User: The target is a DUF5110 domain-containing protein from Bacteroidota. Where does my 71-residue minibinder sit on it?

Target sequence: MMGPSILVAPVFTGQKERNVVLPNGDWFDFYTGEYVGNGETINIETALDRIPLFVKDGGIIPMLSTVNSDNKKDMESIEVRHYGNKENRYHLYNDDGESFDYDKGEFSLMELNVERKKNGKLDGKFKKYKNNKFNYHTISWRWMTNQ

Starting binder: SRFVREPDGEEFHLFVAQGLHILEYAHGNRQLNVDLPPRVARRLARASPEDVLRFIDRVLEVVERERRERQ

Expert: The site centers on the target strand running through Y90, H91, L92 and Y93, which pairs with binder strand 4 through backbone hydrogen bonds. On one side, binder strands 2 and 3 meet a hydrophobic patch around target I6 and F30. On the other, the binder's helices reach target F100, Y102, F107 and Y129. All structures and binding effects here are computed, and none has been checked by experiment.

User: What does N33Q do in the first round?

Expert: It is predicted to improve binding and becomes the baseline. On binder strand 4, the longer glutamine stays against target Y90 but gives up asparagine's hydrogen bond to it. These contacts don't explain the gain.

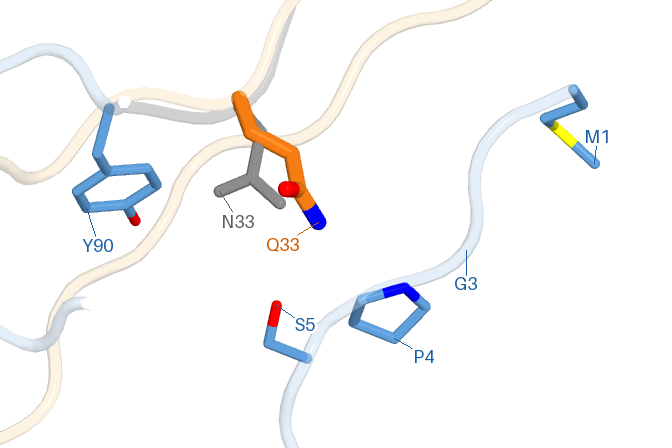
N33Q, with the old side chain gray, the new one orange, and target residues including P4, S5 and Y90 blue. Here and below, any dashes link polar atoms that lie close in one sampled model; the discussion ignores those that don't recur across predictions.

User: And D35T, on the same strand?

Expert: Predicted binding is much stronger, so this mutation is kept too. Threonine retains the backbone pairing with target H91 and Y93 and the contacts with P62, Y90 and L92, while adding hydrogen bonding to Y90. Removing a negative charge from these largely nonpolar surroundings may account for much of the benefit.

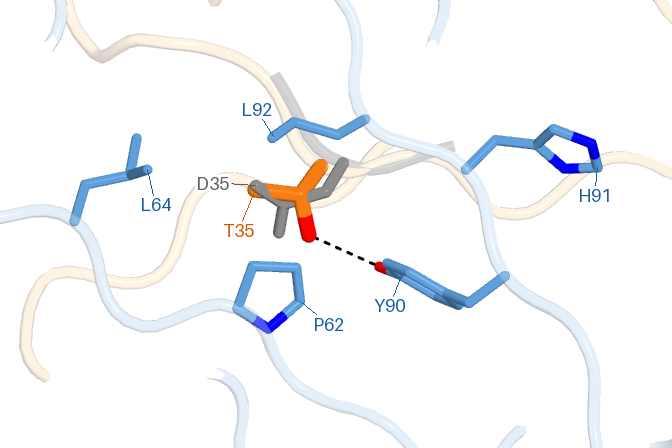
D35T among target P62, L64, Y90, H91 and L92.

User: What about R54W in helix 2?

Expert: Predicted binding is essentially unchanged, and the baseline stays. The arginine has no stable partner in the baseline, whereas tryptophan rests against target Y102, but that aromatic contact brings no net gain.

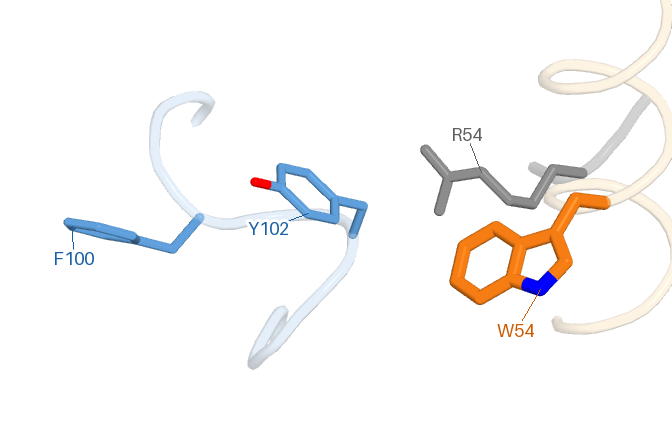
R54W beside target F100 and Y102.

User: How does Q33E/V40K/R43K fare?

Expert: Predicted affinity is about the same, so none is kept. Binder E33 adds a hydrogen bond to target S5. In helix 1, K40 takes over the salt bridge that R43 makes with target D95, while K43 bonds to the backbone of target G97. The charge pairing may simply have moved.

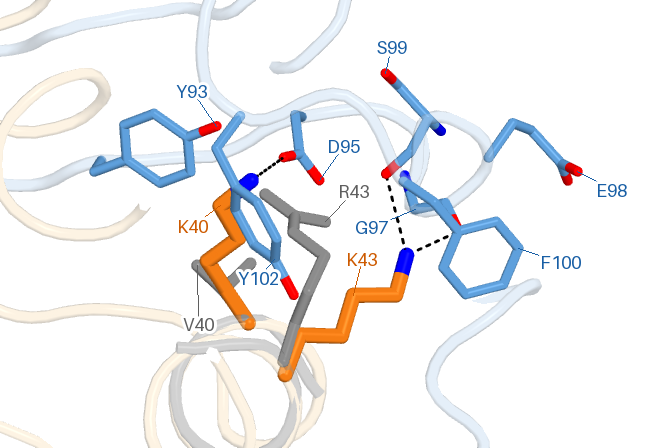
V40K and R43K with target Y93, D95, G97, F100 and Y102.

User: What happens with T35I/P37L/R70H?

Expert: Predicted binding is far weaker, and the set is dropped. In the baseline, binder T35 hydrogen-bonds to target Y90, P37 lies against target Y93 and N94, and R70 pairs with target E111. The variant cannot be placed reliably, so its contacts are unknown and no single mutation can be blamed.

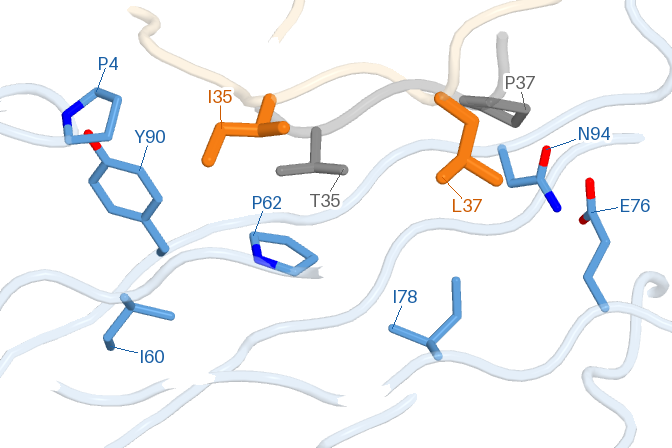
T35I and P37L with target residues including P62, Y90 and N94.

User: And Q33N/V63I/E66W?

Expert: Predicted binding holds level, leaving the baseline in place. Binder N33 regains its hydrogen bond to target Y90. In helix 2, I63 adds target L109 to its H91 contact, and W66 spreads from target Y129 onto residues including L109 and K127. The extra packing might offset the reversal of N33Q.

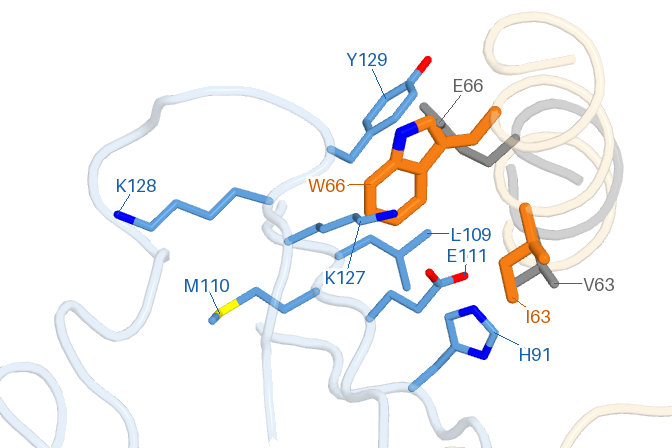
V63I and E66W near target H91, L109, E111, K127 and Y129.

User: What does V62I do?

Expert: It leaves predicted affinity much as it is and is not adopted. Both side chains reach from helix 2 to target F107, L109 and Y129, so the added carbon finds no new partner.

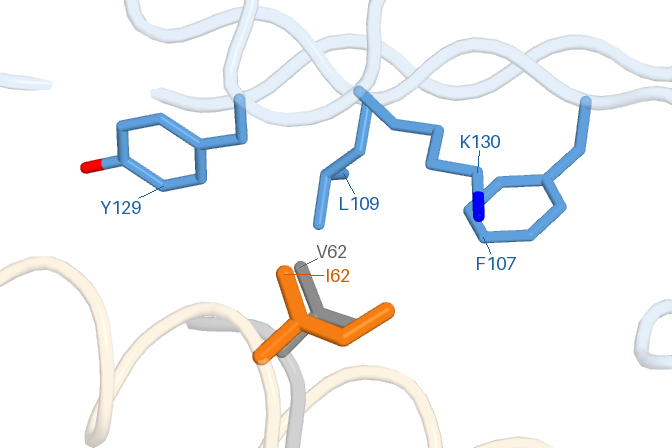
V62I with target F107, L109, Y129 and K130.

User: How about I22V/R39K/F55Y?

Expert: This set is predicted to impair binding severely and is discarded. In helix 1, K39 loses arginine's bonds to target N94 and D95. In helix 2, Y55 trades phenylalanine's packing against target Y93 and Y102 for a hydrogen bond to D95. Position 22, on strand 3, only grazes the target either way. The individual costs can't be separated.

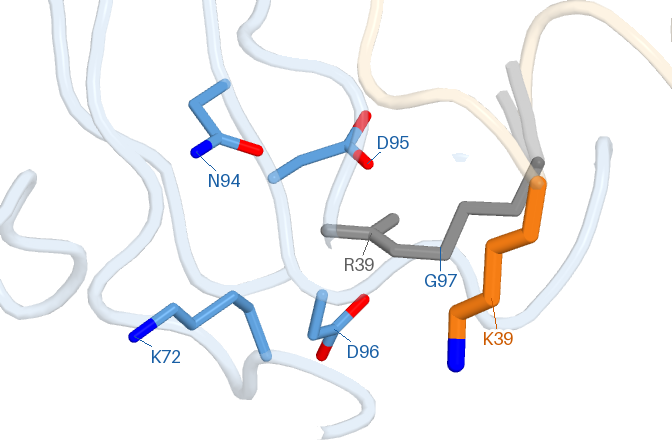
R39K with target K72, N94, D95, D96 and G97.

User: What comes of Q31T?

Expert: Predicted binding is unchanged, so Q31 stays. This strand 4 glutamine only brushes target M1 and M2, and threonine has no lasting contact, so there seems little to lose.

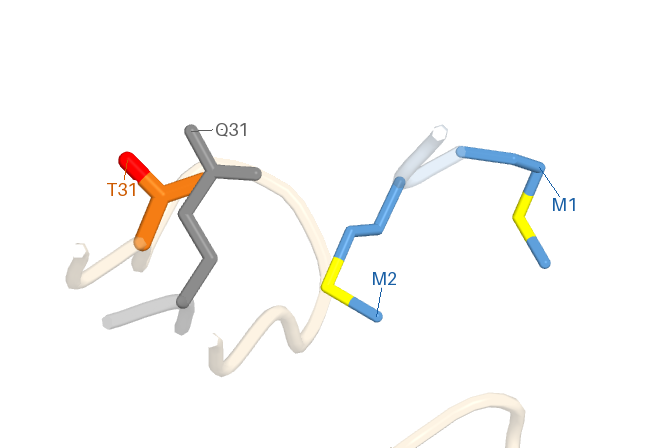
Q31T near target M1 and M2.

User: And R39A?

Expert: The design is predicted to bind about as tightly, and the baseline stands. Alanine gives up the hydrogen bonds to target N94 and D95 and the D95 salt bridge, merely skimming G97. Those bonds appear dispensable, which suggests their loss alone doesn't explain the I22V/R39K/F55Y result.

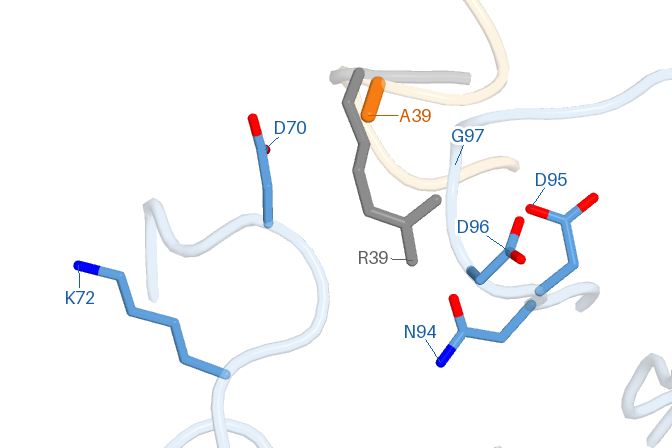
R39A with target residues including N94, D95 and G97.

User: What does a round with Q18N/R43Q/F55Y give?

Expert: Predicted affinity is far lower, and none is carried forward. The binder shifts: its loop residue 18 leaves target Y31 and L53 for M63, Q43 loses target D95 and F100, and Y55 scarcely reaches target Y93. F55Y is now common to two large setbacks, hinting that its hydroxyl fits poorly, though neither isolates it.

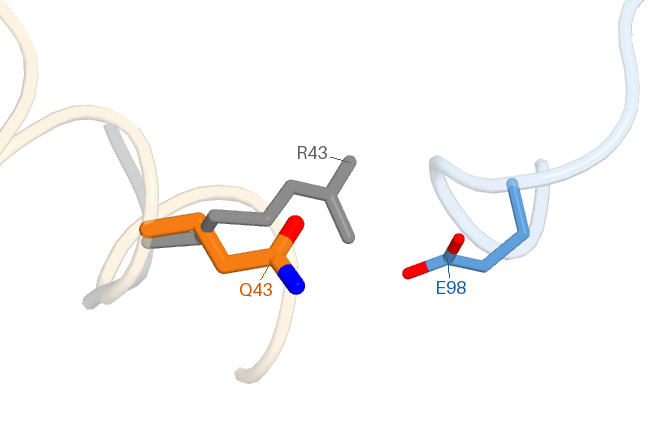
R43Q near target E98, with the old binder laid onto the new pose.

User: What about L44P in helix 1?

Expert: Predicted binding is sharply reduced, so leucine stays. Neither residue holds a contact with the target. Proline lacks a backbone NH and may distort the helix that positions neighboring interface residues.

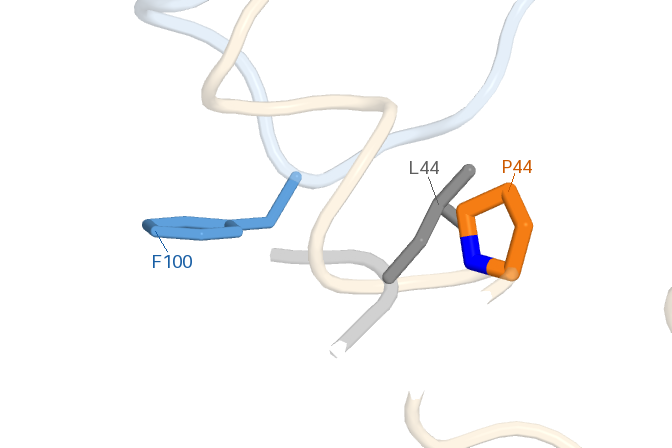
L44P near target F100.

User: And T35K?

Expert: There is little change in predicted binding, and T35 is retained. Lysine preserves the strand pairing, loses target Y90 and hydrogen-bonds to the backbone of target P62. Threonine's hydroxyl thus looks replaceable, consistent with D35T helping by removing an acid.

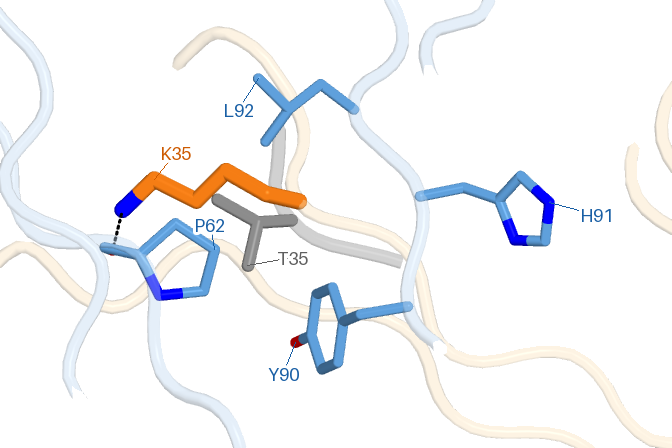
T35K among target P62, Y90, H91 and L92.

User: How does A17V/N29D/V62P turn out?

Expert: It is predicted to bind more tightly and becomes the new baseline. On strand 2, V17 reaches target I6 and L53, hydrophobic residues that alanine doesn't engage. Binder loop position 29 remains out of contact, and binder P62 keeps target F107 but loses L109 and Y129. Valine's packing is a plausible contributor, but the credit belongs to the set.

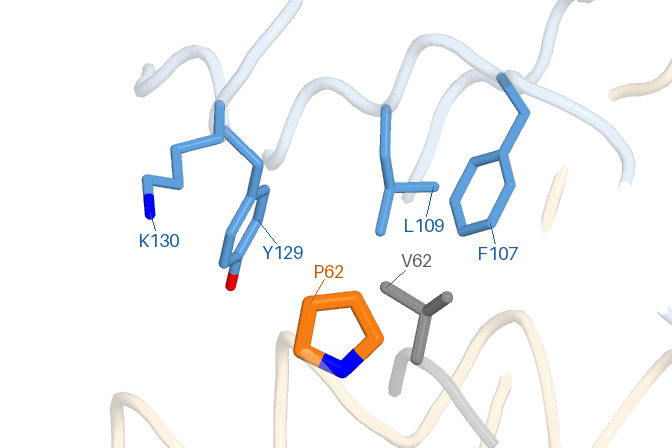
V62P with target F107, L109, Y129 and K130.

User: What about E11R/L20R/T35E?

Expert: Predicted binding is weaker, so the set is rejected. On strand 2, R11 loosens the contact with target M2. On strand 3, R20 swaps leucine's packing against target L64 for a hydrogen bond to the target's P62 backbone. Binder E35 keeps threonine's contacts but restores a negative charge. Any of these could contribute.

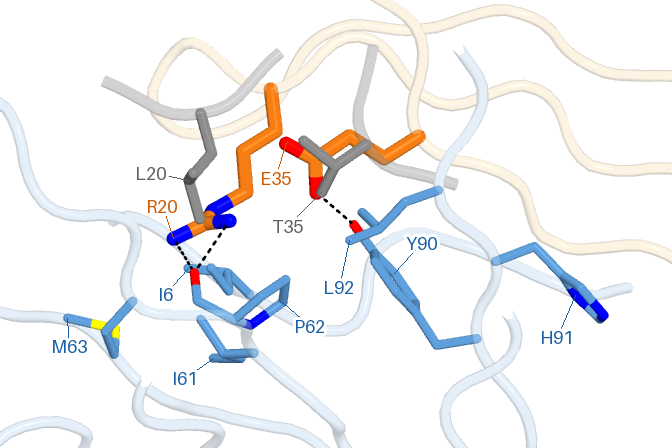
L20R and T35E with target residues including I6, P62, Y90 and L92.

User: What does E6F do?

Expert: Predicted affinity stays level, and the mutation is left out. This binder loop position makes no persistent target contact with either side chain.

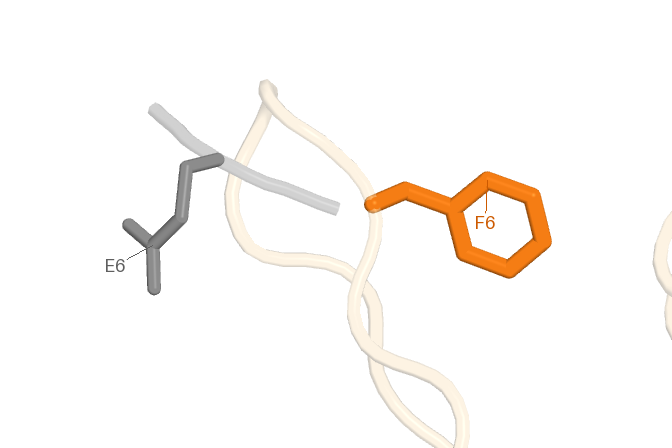
E6F, with the old binder laid onto the new pose and no target residue close enough to draw.

User: And L20A/D51E/F55L?

Expert: The variant is predicted to bind more weakly, so the baseline holds. Binder A20 loses target L64, L55 still meets target Y93, and position 51 in helix 2 stays at the fringe. Shrinking the hydrophobic side chains may loosen the fit, though neither change is isolated.

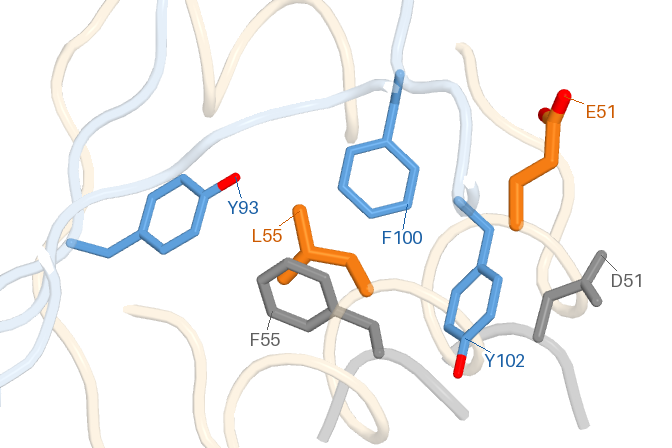
D51E and F55L with target Y93, F100 and Y102.

User: Which design is best overall?

Expert: The one carrying A17V/N29D/N33Q/D35T/V62P. Its predicted binding is far stronger than the starting binder's, and its interface is modeled with confidence.

Final binder: SRFVREPDGEEFHLFVVQGLHILEYAHGDRQLQVTLPPRVARRLARASPEDVLRFIDRVLEPVERERRERQ

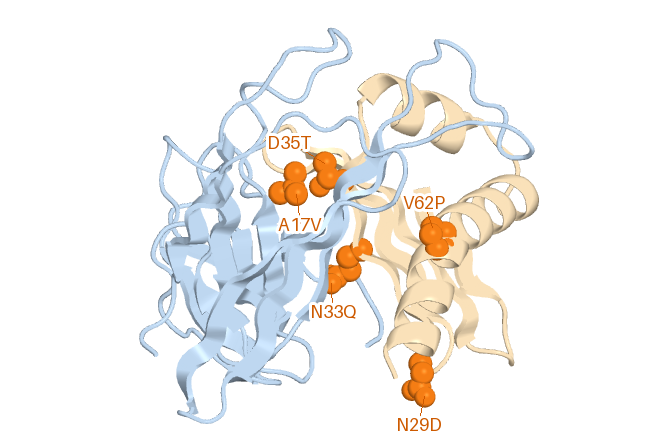
The final complex, with the target pale blue, the binder pale orange and side chains that differ from the start as orange spheres.

User: So what does this target want from a binder?

Expert: The predictions favor a strand at binder positions 33 to 35 that pairs with target H91 and Y93. Glutamine is preferred to asparagine at 33, and threonine strongly to aspartate at 35, where lysine does about as well as threonine.

They also favor hydrophobic support on both flanks. On one, binder V17 meets target I6 and L53, and L20 meets target L64. On the other, binder F55 and V59 cover target Y93. The evidence for these comes from contacts or combined mutations. Extra bulk at binder 54 or 62 adds no predicted affinity, and R39's polar bonds appear optional.

The predictions argue against proline at binder 44 and aspartate at 35 and, less certainly, against glutamate or isoleucine at 35, tyrosine at 55, and a small or charged residue at 20.